# A helical minibinder against a COG4223 family protein

The surface the binder covered was a long, largely hydrophobic stretch of helices, edged with charged side chains, on a COG4223 family protein from Mesorhizobium sp.

The target: LDLVQRRRQPVDENAGFLQNLMSSAESLVKVRPIGAVEGKGAPETVARMEVAVNQGDYAKALSEYDTLPEAVKAAGADFAGKLKARLEVEKLIDSLIAGAMKA

The starting design, a 64-residue minibinder: HPSKKDIALDEIENELKKQEKEIKIALIKFAIKVLLSILKEAGDPEEVEKFEKKADDYIKKIEA

In silico complex, binder last:
Amino acid sequence: LDLVQRRRQPVDENAGFLQNLMSSAESLVKVRPIGAVEGKGAPETVARMEVAVNQGDYAKALSEYDTLPEAVKAAGADFAGKLKARLEVEKLIDSLIAGAMKA
Amino acid sequence: HPSKKDIALDEIENELKKQEKEIKIALIKFAIKVLLSILKEAGDPEEVEKFEKKADDYIKKIEA
Repeated sequence: LDLVQRRRQPVDENAGFLQNLMSSAESLVKVRPIGAVEGKGAPETVARMEVAVNQGDYAKALSEYDTLPEAVKAAGADFAGKLKARLEVEKLIDSLIAGAMKA
Repeated sequence: HPSKKDIALDEIENELKKQEKEIKIALIKFAIKVLLSILKEAGDPEEVEKFEKKADDYIKKIEA
């Protein structure tokens, strides 16, 4: 019997890419004052946005993006625009489905 | 034969899957910009160059 359908990952270069990038950054920024409490660091916020996007929770991803400093947000404007466009399309589709279910 | 509404819904679903991929790519590019700005301020220039190469290769792969 083949219950080995659990997700075996023989090669995992795509799944760990952002973690590899963060590890590289951490090795260069070793000791910092703890004074970045409210920021938690932009990399950690971006990691949470990645989790939300992978779960299809684009509203949560946008809300995390909105907590970032303005300079950081500027680097992500294209991403945020795509999130907003996706959320608007999802609203339109929900309306179409509701109308079609009458028939 | 299936209605034209069924065909249009399939095309919309395909566009949503395309958006999903584009969002993930845009996020990766955003994350790379954030990390690069930190590394360029605080990092060893040789390590920053290695990081940029890995990031460029990955972006070309996922955009191809």

Every structure was modelled and every effect on binding judged by computer, with nothing measured. A script chose the edits, and each round was compared with the best design so far, the incumbent.

The binder's first helix supplied most of the contacts. Its Leu16 lay against target Arg86 and Ile93, its Ile23 and Leu27 met the area around target Val53, and its Phe30 sat among target Met49, Tyr65, Leu68, Val72 and Phe79. Its second helix reached target Phe17, Leu21 and Leu28.

## 1. K24E and V34S

We began with binder Lys24, which rested on target Val53, and Val34, which grazed target Ala42 and Val72. The pair of edits was computed to weaken binding, so the starting design stayed.

Glu24 traded its contact for a hydrogen bond to target Asn14, Ser34 made only glancing contacts, and binder Ile38 left target Pro43. Lost hydrophobic contact may have outweighed the new bond, though neither edit was tested alone.

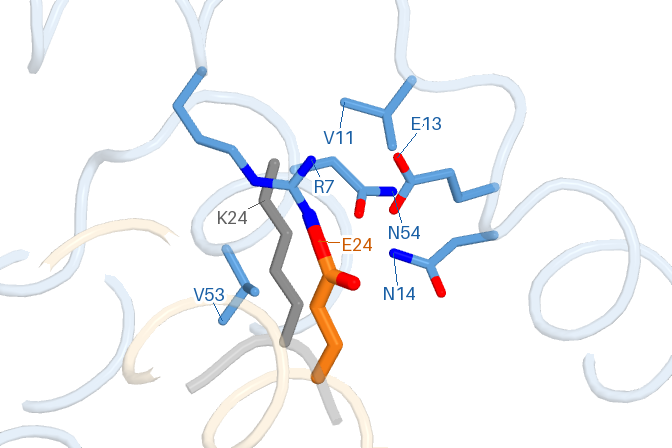
K24E near target Asn14, Val53 and Asn54, with the old side chain in gray, the new one in orange and the target's residues in blue. Only one of the repeated predictions is pictured each time, with dashes for its possible hydrogen bonds; some don't hold up in repeat predictions, and the text doesn't count them.

## 2. E20D

Binder Glu20 only brushed target Tyr58 and Arg86. With the shorter acid in its place, the incumbent was about matched in predicted binding, and was retained.

Asp20 gained a hydrogen bond to that tyrosine and a salt bridge to that arginine. Such bonds compete with water, which may be why they brought no clear gain.

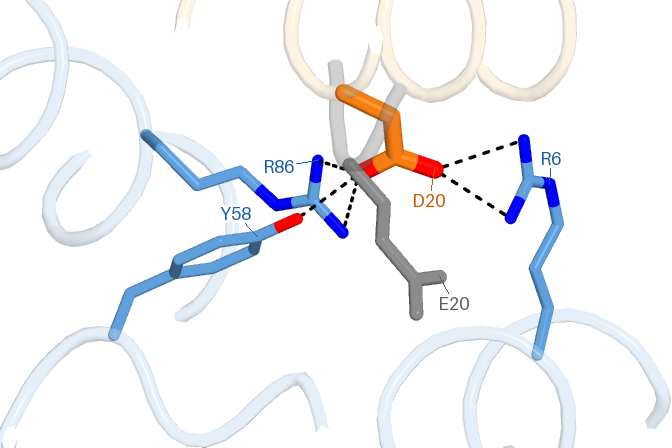
E20D beside target Tyr58 and Arg86.

## 3. K21R and A64Q

Neither Lys21, in the binder's first helix, nor Ala64, at its C-terminus, had a steady hold on the target. With both changed, predicted affinity rose, and this design became the incumbent.

The new side chains made no steady contact either, although binder Ala31 now touched target Leu18. The contacts offered no clear explanation.

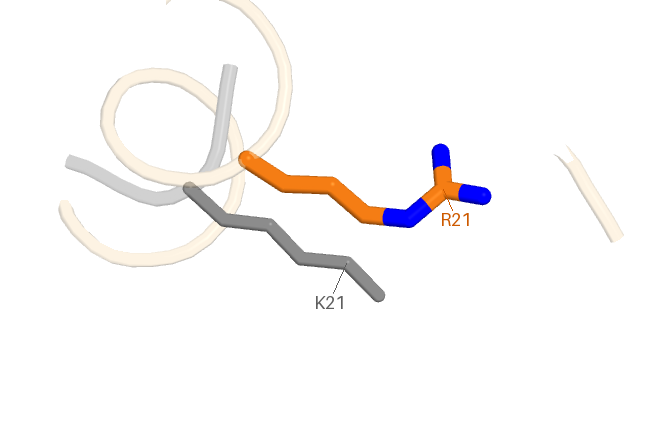
K21R, with no target residue close enough to be drawn.

## 4. L9D and E20D

Binder Leu9 had no lasting partner, and Glu20 again lay loosely by target Tyr58 and Arg86. This variant was probably indistinguishable from the incumbent in modelled binding, and was set aside.

Asp9 found no partner, while Asp20 repeated its hydrogen bond and salt bridge. Once more, attractive polar contacts came without a predicted advantage.

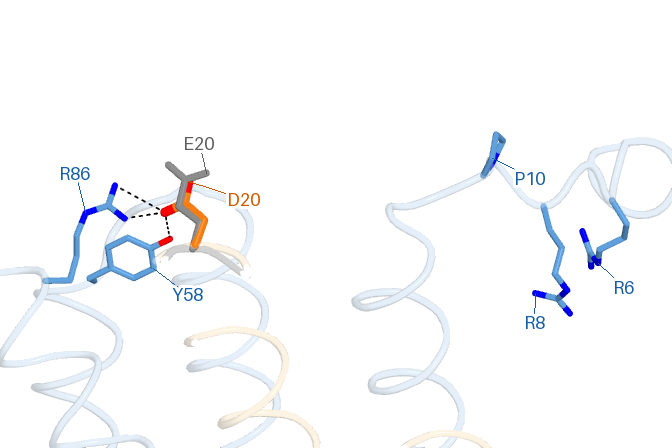
E20D with target Arg6, Tyr58 and Arg86.

## 5. K24R

In the incumbent, binder Lys24 just reached target Asn54. The computation gave essentially unaltered binding for arginine, so lysine stayed.

Arg24 skimmed target Val53 and Asn54. Elsewhere, binder Ile32 met target Leu21, and binder Tyr58 hydrogen-bonded to target Asn14. One long, positive side chain apparently served as well as another here.

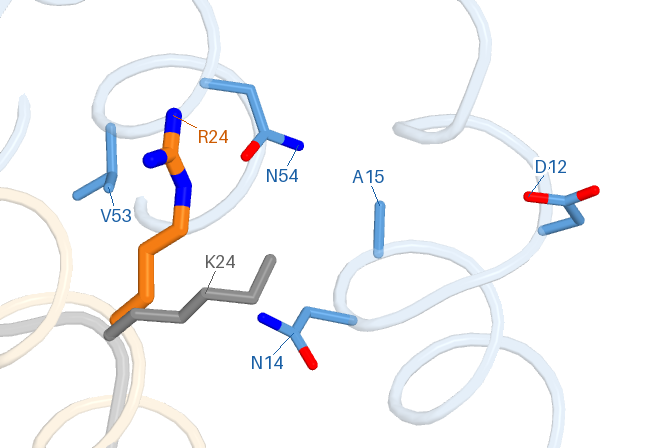
K24R near target Asn14, Val53 and Asn54.

## 6. L16N and L27N

Binder Leu16 lay against target Arg86 and Ile93, with a backbone hydrogen bond to the arginine. Binder Leu27 nestled among target Leu18, Met49, Glu50, Val53 and Phe79. Against the double asparagine, the incumbent was predicted to be by far the better binder.

Asn16 still bonded to target Arg86 but lost Ile93, and Asn27 kept only Phe79. Binder Ile23 also slipped off target Phe79 and Leu83. Polar amides probably covered these greasy surfaces poorly, though the blame could not be divided.

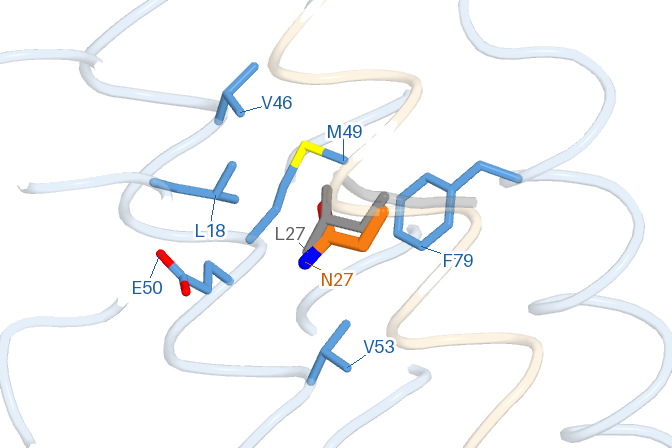
L27N among target Leu18, Met49, Glu50, Val53 and Phe79.

## 7. K4I and L35R

Binder Lys4 had no steady contact, whereas Leu35 leaned on target Leu21, Met22 and Ala25. Through these edits the predicted affinity climbed, and both were carried forward.

Ile4 made no steady contact, Arg35 retained only target Met22, and binder Leu39 left target Ala25. The thinner contacts did not explain the gain, and neither edit could be credited alone.

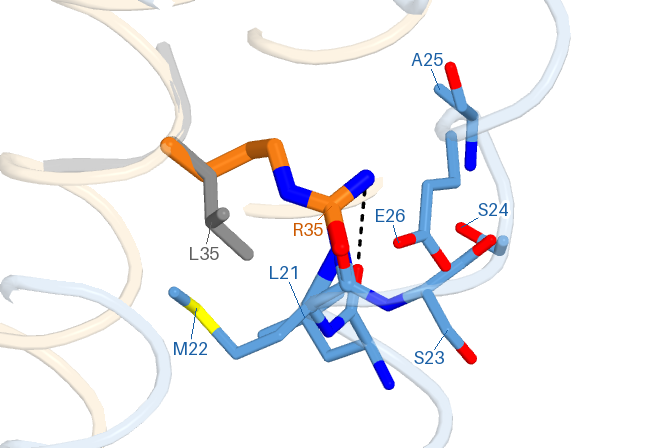
L35R beside target Leu21, Met22 and Ala25.

## 8. K24R and R35E

Binder Lys24 now rested on target Val53, and Arg35 on target Met22. The edited design probably bound about as well as the incumbent in the model, and did not replace it.

Arg24 hydrogen-bonded to target Asn54, and Glu35 lay against target Leu21 and Leu28. Since K24R alone had been neutral earlier, the sign of the charge at position 35 seemed to matter little.

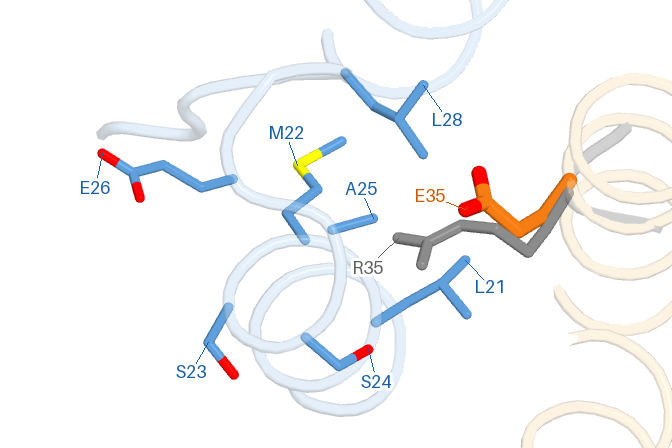
R35E near target Leu21, Met22 and Leu28.

## 9. R35I and E41K

Here binder Arg35 touched target Met22, and Glu41 grazed Ile34 in a target loop. Weaker binding was computed for the pair, and both edits were dropped.

Ile35 reached target Leu21, Met22 and Ala25, much as leucine had, and binder Leu39 regained Ala25. Lys41 had no steady contact. Either edit could have been responsible, but restoring hydrophobic contact had not been enough.

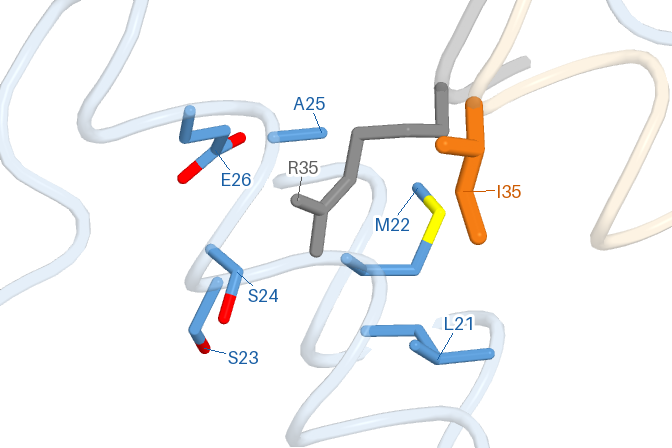
R35I against target Leu21, Met22 and Ala25.

## 10. L9P and V48A

Binder Leu9, in the first helix, and Val48, in the second, both lacked steady target contacts. With these substitutions the incumbent was roughly equalled in predicted binding, and kept its place.

Neither new residue engaged the target. Proline usually disrupts a helix, but this one perhaps lay far enough from the main interface to be tolerated.

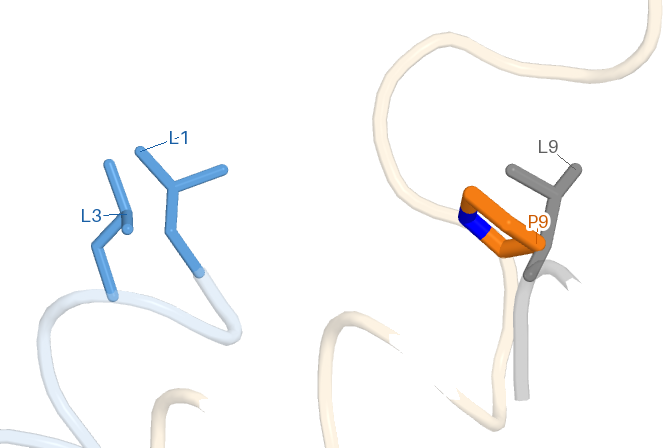
L9P near target Leu1 and Leu3.

## 11. R35Y

Binder Arg35, still resting on target Met22, was now changed by itself. Predicted affinity increased, making the tyrosine design the incumbent.

Tyr35 spread across target Leu21, Ser24, Ala25 and Leu28. Binder Ile32 also gained target Phe17, and the backbone of binder Ala42 hydrogen-bonded to target Arg32. The broad ring probably covered this helix face better than a flexible arginine could.

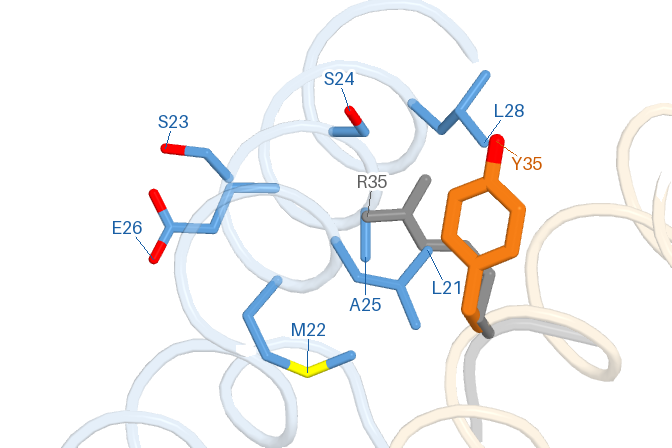
R35Y alongside target Leu21, Ser24, Ala25 and Leu28.

## 12. A42T

Binder Ala42 held that backbone hydrogen bond to target Arg32. Threonine came out as probably looser in the model, so alanine remained.

Thr42 touched target Val29, but the bond was gone. Despite new contacts nearby, binder Tyr35 lost target Ser24 and Leu28, and binder Ile32 lost target Phe17. The branched side chain may have nudged this end of the helix out of position.

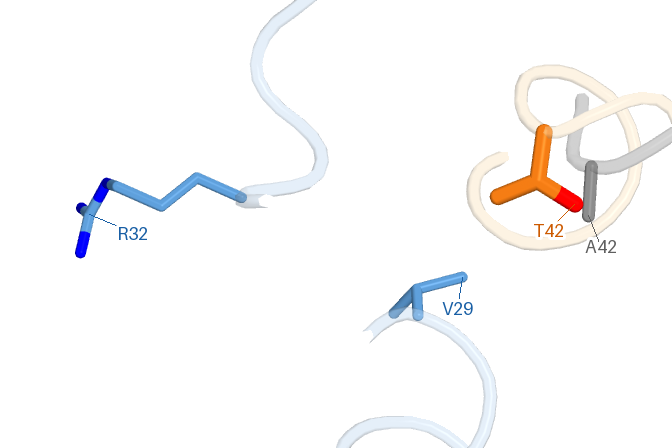
A42T beside target Val29 and Arg32.

## 13. L16Q and I38W

Binder Leu16 sat on target Arg86 and Ile93, and Ile38 on target Leu28, Val29 and Pro43. The calculation gave far weaker binding, and the incumbent stood.

Gln16 preserved leucine's contacts. Trp38 kept target Val29 and Pro43 but exchanged Leu28 for Ala25 and Glu26, while binder Tyr35 lost target Ser24 and Leu28. The bulky indole plausibly crowded out the tyrosine, although a more polar residue at position 16 may also have cost something.

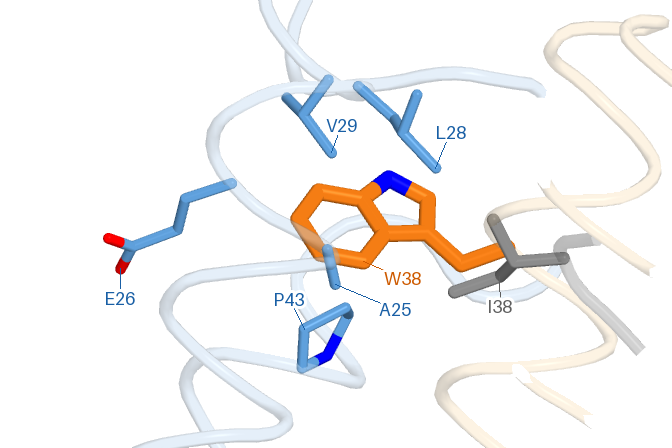
I38W among target Ala25, Glu26, Leu28, Val29 and Pro43.

## 14. Q19M and F30Y

Binder Gln19 lay along target Arg86, while Phe30 filled the pocket running from target Met49 to Phe79. Set against these edits, the incumbent remained the better predicted binder.

Met19 added target Ala85 and Val89. Tyr30 kept the pocket's contacts and hydrogen-bonded to the backbone of target Val72. However, binder Ile23 lost target Phe79 and Leu83, and binder Ile32 lost target Phe17. Accommodating the hydroxyl may have shifted the helix, but the methionine could not be ruled out.

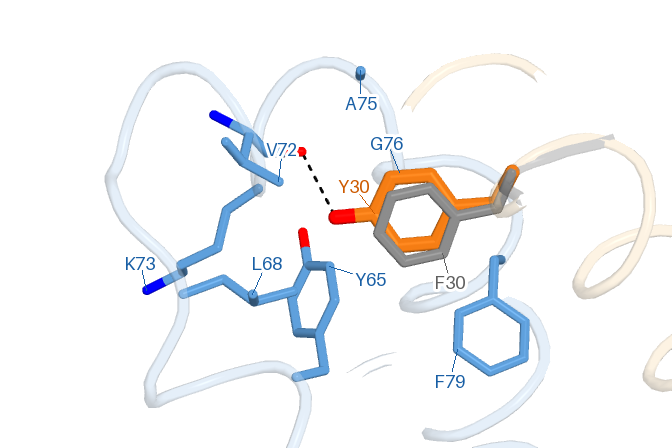
F30Y surrounded by target Tyr65, Leu68, Val72, Ala75, Gly76 and Phe79.

## 15. I28V and Y35I

Binder Ile28 touched target Phe17, and Tyr35 spanned the target helix from Leu21 to Leu28. With both side chains made smaller, predicted affinity fell, and the edits were discarded.

Val28 had no steady contact. Ile35 gained target Met22 but missed Ser24 and Leu28, and binder Ile38 left target Val29. Reduced reach at either position could have explained the loss.

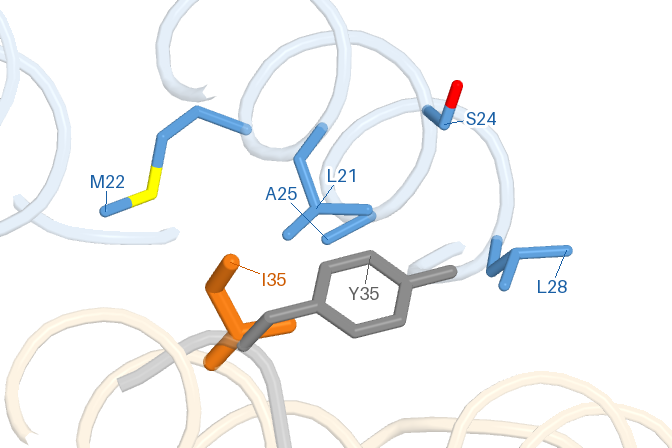
Y35I beside target Leu21, Met22, Ser24, Ala25 and Leu28.

## 16. E22Y and Y35R

Binder Glu22 lay against target Lys82, and Tyr35 still covered target Leu21, Ser24, Ala25 and Leu28. The model marked this variant as probably looser than the incumbent, which stayed.

Tyr22 kept the lysine contact, without a complementary charge, and Arg35 fell back to target Met22 alone. Binder Glu41 also drew near the like-charged target Glu38. Because this reversed the edit of round 11, losing the ring was the likeliest cause.

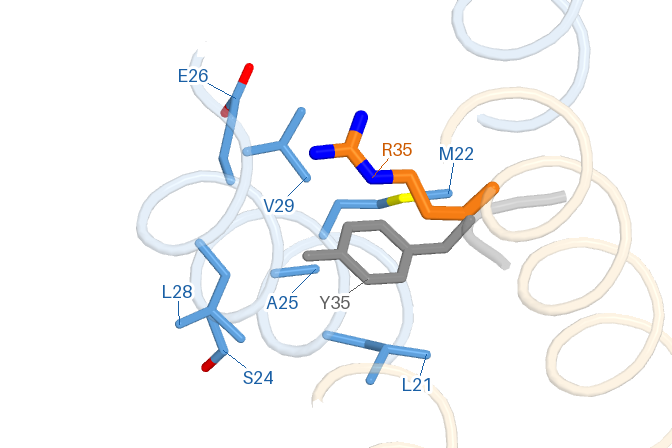
Y35R near target Leu21, Met22, Ala25 and Leu28.

## 17. L16W

Binder Leu16 still had its backbone hydrogen bond to target Arg86 and lay against Arg86 and Ile93. Tryptophan was computed to bind more weakly, so leucine was kept.

Trp16 retained all of this and added target Val89 and Glu90, yet the distant bond between binder Ala42 and target Arg32 disappeared. Extra bulk here may have tilted the long helix.

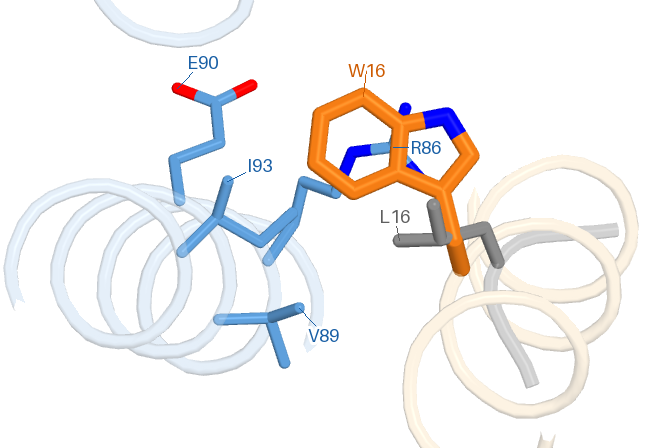
L16W against target Arg86, Val89, Glu90 and Ile93.

## What this target wants

The best design came from round 11 and carried K4I, K21R, L35Y and A64Q. It was predicted to bind far better than the start, with a confidently modelled interface.

Its sequence: HPSIKDIALDEIENELKKQEREIKIALIKFAIKVYLSILKEAGDPEEVEKFEKKADDYIKKIEQ

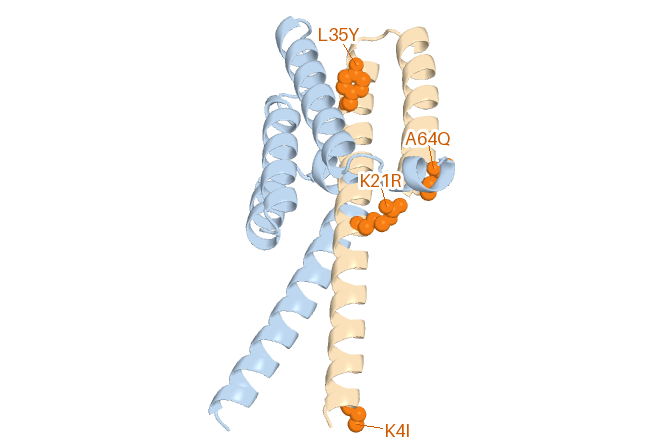
The whole final complex, with the target in pale blue, the binder in pale orange and the side chains that differ from the start as orange spheres.

The predictions favored a hydrophobic stripe along the binder's first helix: Leu16 against target Arg86 and Ile93, Ile23 and Leu27 around target Val53 and Phe79, and Phe30 in the neighboring pocket. Much of that case rested on contacts and paired edits. Single edits supported leucine over tryptophan at position 16, tyrosine over arginine at 35 and alanine over threonine at 42. The model also preferred designs that kept isoleucine at 28 and 38, facing target Phe17 and Val29 respectively.

The predictions argued against polar replacements in that stripe and added bulk at binder positions 16, 42 and possibly 38. Extra polar bonds from positions 20 and 24 brought no computed gain. What the model favored was a well-seated helix, and a new local contact was worth little when others slipped elsewhere along it.